# Designing an antibody Fv against KhpA

The target is the bacterial RNA-binding protein KhpA: MPRSSDLKGLLEFVVKSLVEEPEKVSMNLAEQEKGLVFELRVSEKDRGRIIGKQGKTIKAIRRVLSAAGSGSGKRIFLELVE

The starting Fv, numbered sequentially along each chain: VH: EVQLVESGGGLVQPGGSLRLSCAASGFTLSYYGMHWVRQAPGKGLEWVGWIYPSVGETDYADSVKGRFTISADTSKNTAYLQMNSLRAEDTAVYYCARQFDLRMYWGQGTLVTVSS VL: DIQMTQSPSSLSASVGDRVTITCRASQDILDALAWYQQKPGKAPKLLIYSAASLQSGVPSRFSGSGSGTDFTLTISSLQPEDFATYYCQQLEDDPFTFGQGTKVEIK

All structures and binding effects described here are computed predictions, not laboratory measurements.

## 1. Heavy Y52F

Q: Heavy Y52 hydrogen-bonds to the backbone of target G48 and rests against target G52 and K53. What happens when phenylalanine removes its hydroxyl?

A: Predicted affinity is higher, and this mutant becomes the incumbent, the design that further mutations build on. The ring now lies against target G48 and I51, a patch that may suit a nonpolar group. Heavy T28 and Y32 gain contacts with target E44, although heavy E57 loses its salt bridge to target K53.

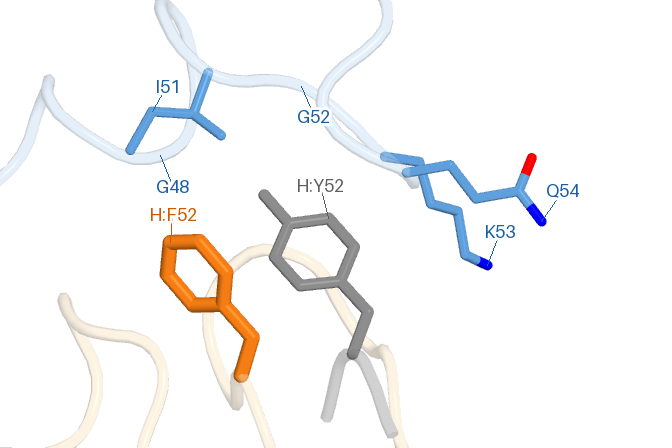
Heavy Y52F, with the old side chain gray, the new one orange, and target G48, I51, G52, K53 and Q54 blue. In every panel, a dashed line is a polar contact in that particular model; the discussion ignores those that don't recur across predictions.

## 2. Heavy Y32R + light E92G

Q: Heavy Y32 hydrogen-bonds to target E44 and R47, while light E92 holds target K59 through its backbone. How do arginine and glycine fare in their places?

A: By the model, the mutant is far less likely to bind, so the incumbent stays. No reliable arrangement of the complex emerges, leaving no contacts to interpret, and the two mutations' effects cannot be separated.

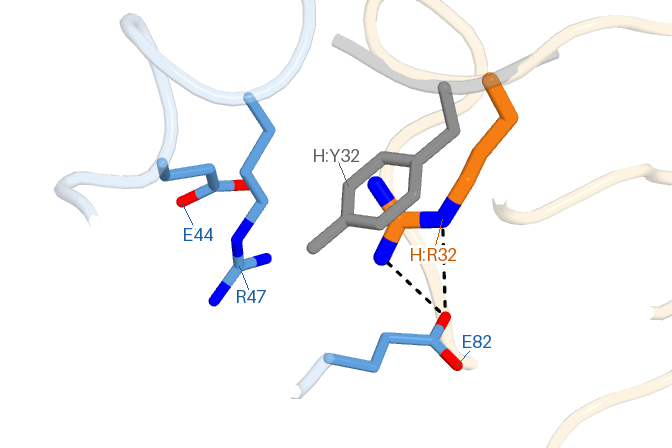
Heavy Y32R with target E44, R47 and E82.

## 3. Heavy D101Y + heavy L102E

Q: In CDR-H3, heavy D101 forms a salt bridge with target R62 and a hydrogen bond to the target L80 backbone. Heavy L102 also touches that arginine. What if the acid moves along one position and tyrosine fills its place?

A: The pair is predicted to destabilize the complex and is dropped. Heavy E102 pairs with target R62, and heavy Y101 contacts target I58, L78, E79 and L80, bonding to the L78 backbone. Light D31 loses its salt bridge to target R75. The acid's exact position may matter, though neither mutation is isolated here.

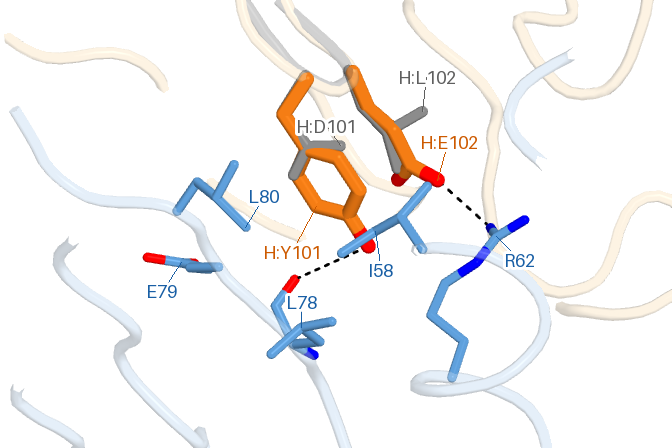
Heavy D101Y + heavy L102E with target I58, R62, L78, E79 and L80.

## 4. Heavy Y32V

Q: Heavy Y32, in CDR-H1, reaches target E44 and R47 with hydrogen bonds. What does a small, nonpolar valine do there?

A: This mutant is predicted to bind worse than the incumbent. Valine makes no lasting target contact, and neighboring heavy T28 and Y31 each lose a contact with target E44. It is probably too short and too nonpolar for this charged patch.

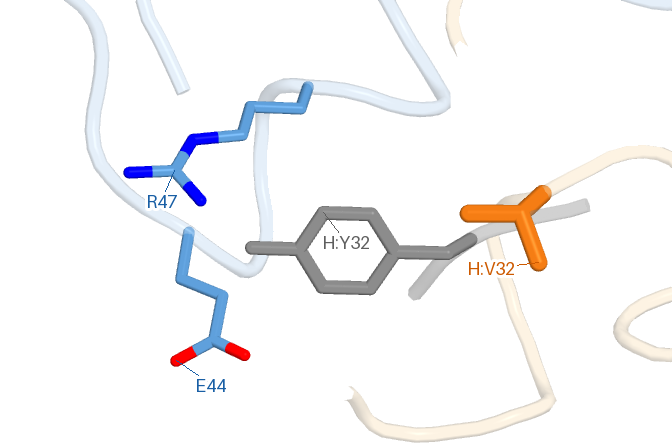
Heavy Y32V with target E44 and R47.

## 5. Heavy G56S + heavy R98L

Q: Heavy G56 only grazes target K53, whereas heavy R98 forms a salt bridge with target E82. What follows from changing them to serine and leucine?

A: Predicted affinity is lower, and the incumbent remains. Neither new residue engages the target steadily. The lost charge pair is a plausible cause, but replacing a flexible glycine could also contribute.

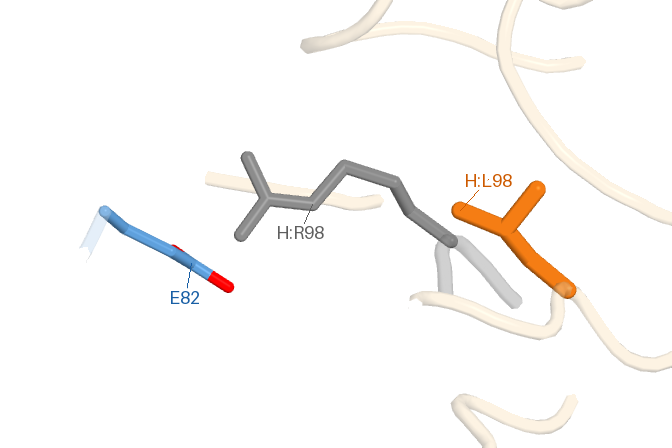
Heavy R98L with target E82.

## 6. Light L30Y

Q: Light L30, in CDR-L1, has no consistent target contact in the incumbent. How does a longer, aromatic tyrosine compare?

A: The model makes binding less likely, and the mutant is set aside. Tyrosine reaches target R63, but heavy T28, V55 and E57 lose contacts with target E44, G48 and Q54, respectively. The local gain may come at the expense of the heavy chain's fit.

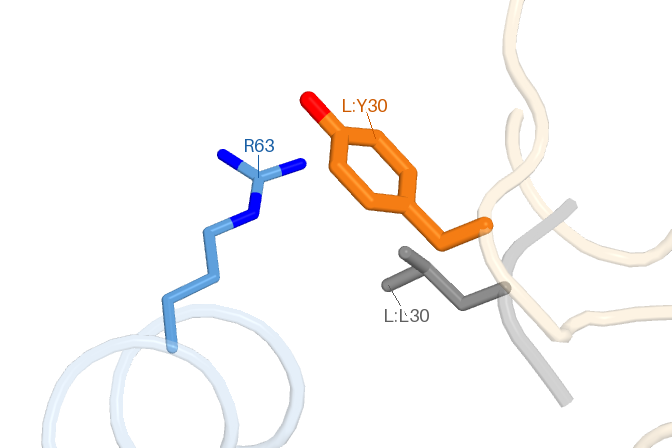
Light L30Y with target R63.

## 7. Light A52H

Q: Light A52, in CDR-L2, sits against target K34. What does a histidine ring change?

A: Predicted affinity is about the same, so the incumbent is retained. Histidine touches both target K34 and F77, and light E92 gains a salt bridge to target K59. These added contacts bring no clear benefit.

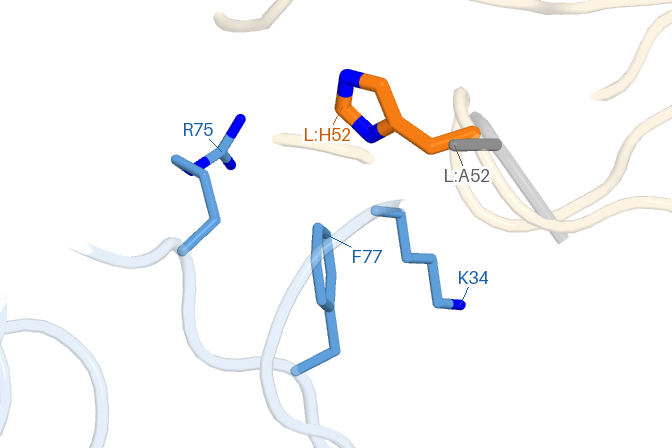
Light A52H with target K34, R75 and F77.

## 8. Heavy Y32L

Q: Leucine is longer than valine. How does it serve in place of heavy Y32, the hydrogen-bond partner of target E44 and R47?

A: It is predicted to destabilize the complex, and tyrosine stays. Leucine merely brushes target I51. Together with the valine result, this suggests that the site needs tyrosine's reach and hydrogen bonding more than hydrophobic bulk.

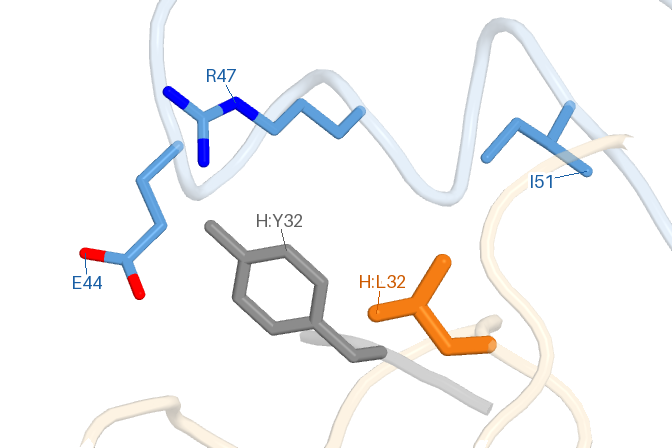
Heavy Y32L with target E44, R47 and I51.

## 9. Light A52W

Q: Light A52 offers target K34 only a methyl group. What if it becomes tryptophan, the largest side chain?

A: The mutant is predicted to bind about as well as the incumbent and does not replace it. Like histidine, tryptophan meets target K34 and F77. The position appears to have room for a ring without rewarding one.

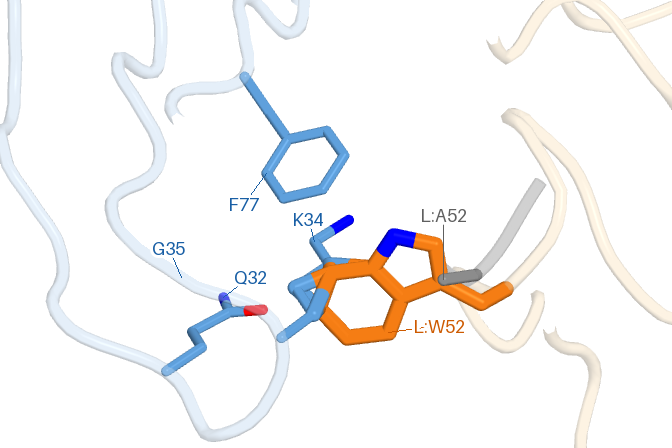
Light A52W with target Q32, K34, G35 and F77.

## 10. Heavy D101L

Q: Heavy D101 links target R62 and the target L80 backbone. What is the effect of leucine, similarly branched but uncharged?

A: Predicted affinity is far lower, and the mutation is discarded. Leucine touches target I58, E79 and L80 but makes neither polar interaction. Light D31 switches its salt bridge from target R75 to R62. As in mutant 3, another acid reaching that arginine does not compensate, suggesting that aspartate's combined salt bridge and backbone bond are what count.

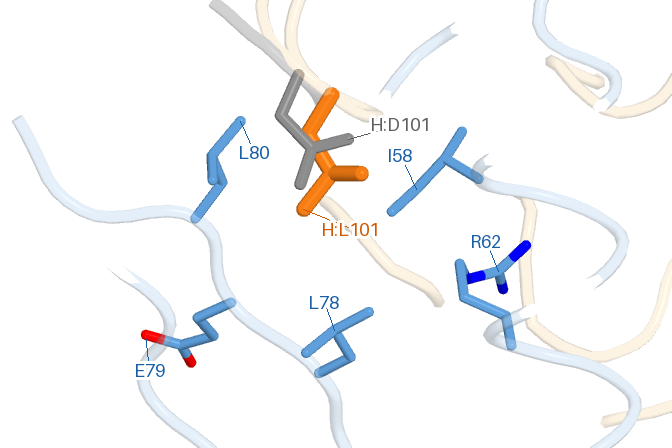
Heavy D101L with target I58, R62, L78, E79 and L80.

## 11. Heavy F100Y + light E92Y

Q: Heavy F100 nestles among target R47, L80, V81 and E82, and light E92 contacts target K59. What comes of tyrosine at both positions?

A: The double mutant is predicted to bind worse and is not kept. Heavy Y100 adds hydrogen bonds to the backbone of target L80 and V81, and light Y92 adds one to target R63. However, bonds from heavy T28 to target E44 and light S53 to target E79 disappear. The new bonds may not repay those losses, and neither mutation can be blamed alone.

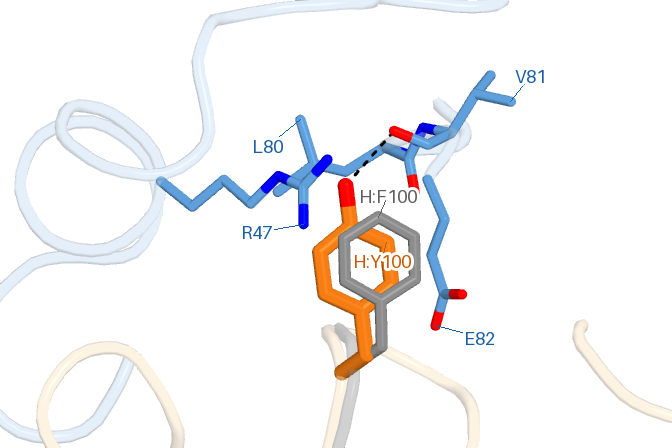
Heavy F100Y with target R47, L80, V81 and E82.

## 12. Heavy R103N

Q: Heavy R103, in CDR-H3, has no regular partner on the target. What happens when it becomes asparagine?

A: Binding is less likely by the model, so arginine stays. Asparagine finds no partner either, while heavy T28 and Y32 lose hydrogen bonds to target E44. Local contacts do not explain this; arginine may help indirectly through charge or loop shape.

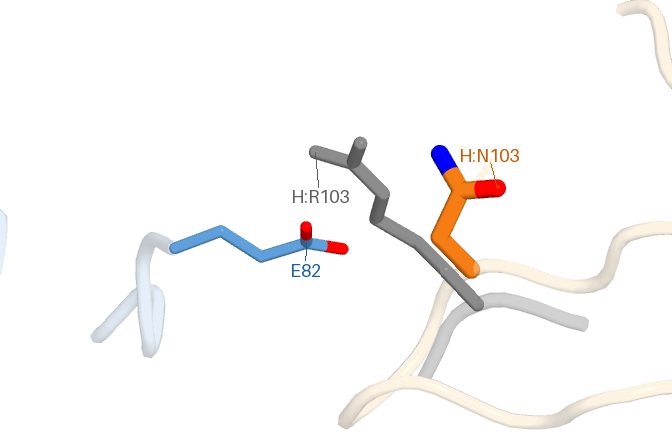
Heavy R103N with target E82.

## 13. Heavy F100V

Q: The ring of heavy F100 touches target R47, L80, V81 and E82. How does the smaller valine compare?

A: It is predicted to stabilize the complex, giving a new incumbent. Valine retains only the contact with target E82. Heavy Y32 now leans against target R47 instead of hydrogen-bonding to it, and light D31 and S53 lose polar links to target R75 and E79. The contacts do not account for the gain, though a smaller residue may relieve crowding.

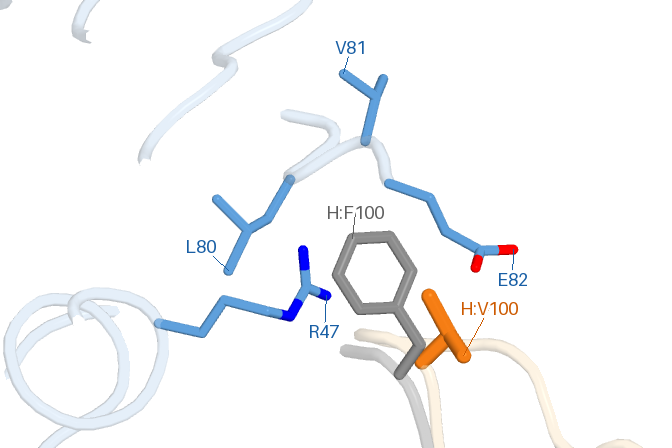
Heavy F100V with target R47, L80, V81 and E82.

## 14. Heavy E57Y

Q: Heavy E57, in CDR-H2, lies along target K53 and Q54 and hydrogen-bonds to the latter's backbone. What does tyrosine do beside this loop?

A: The mutant is far less likely to bind, by the model, and the incumbent stands. The antibody cannot be placed with confidence, so any explanation is tentative: a bulky, neutral ring may suit this lysine-bearing loop less well than an acid.

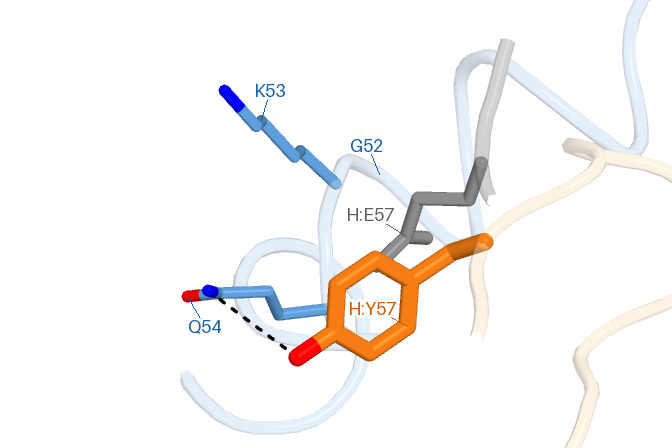
Heavy E57Y with target G52, K53 and Q54.

## 15. Light L30Y + light A52V

Q: In the present incumbent, light L30 touches target R62 and R63, and light A52 touches target K34. What do tyrosine and valine do together?

A: The pair is predicted to bind better and becomes the incumbent. Light Y30 rests on target R63, while light V52 spans target K34 and F77. Light D31 regains its salt bridge to target R75 as light D28 loses one to target R63. Light L30Y alone lowers predicted affinity in mutant 6, so the difference could reflect light A52V, the heavy F100V background, or both.

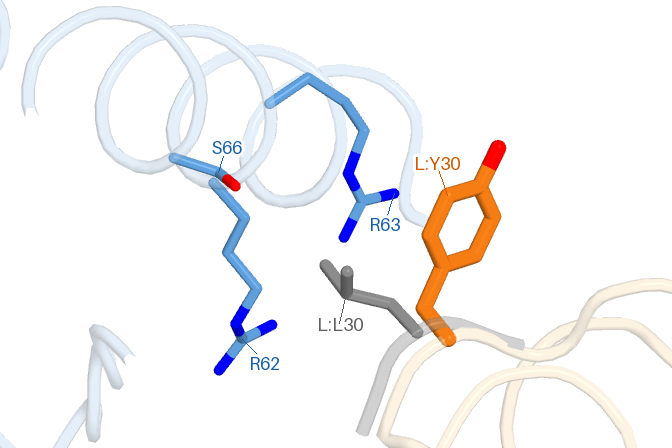
Light L30Y with target R62, R63 and S66.

## The resulting design and what KhpA favors

The best design carries heavy Y52F + heavy F100V + light L30Y + light A52V and is predicted to bind far better than the start, with a confidently modelled interface.

Its sequence: VH: EVQLVESGGGLVQPGGSLRLSCAASGFTLSYYGMHWVRQAPGKGLEWVGWIFPSVGETDYADSVKGRFTISADTSKNTAYLQMNSLRAEDTAVYYCARQVDLRMYWGQGTLVTVSS VL: DIQMTQSPSSLSASVGDRVTITCRASQDIYDALAWYQQKPGKAPKLLIYSAVSLQSGVPSRFSGSGSGTDFTLTISSLQPEDFATYYCQQLEDDPFTFGQGTKVEIK

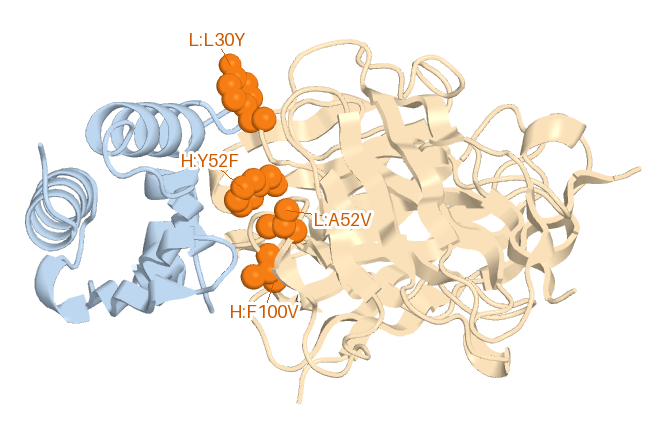
The final complex, with the target pale blue, the binder pale orange and the side chains that differ from the start as orange spheres.

The predictions favor precisely placed polar groups. The clearest cases are aspartate at heavy 101 for target R62 and the L80 backbone, tyrosine at heavy 32 for target E44 and R47, and glutamate at heavy 57 for target Q54. The final model also pairs heavy R98 and R103 with target E82 and E79, and light D31 and D93 with target R75 and K59, although those two acids are never varied.

Around these, the predictions favor nonpolar side chains: phenylalanine at heavy 52 against target I51, and a compact valine at heavy 100. On that background, light Y30 and V52 are favored as a pair, facing target R63, K34 and F77.

They argue against trading the polar anchors for hydrophobic residues, or treating a residue without contacts as dispensable. Nor do they reward added contact for its own sake: rings at light 52 touch more of the target yet leave predicted affinity about the same.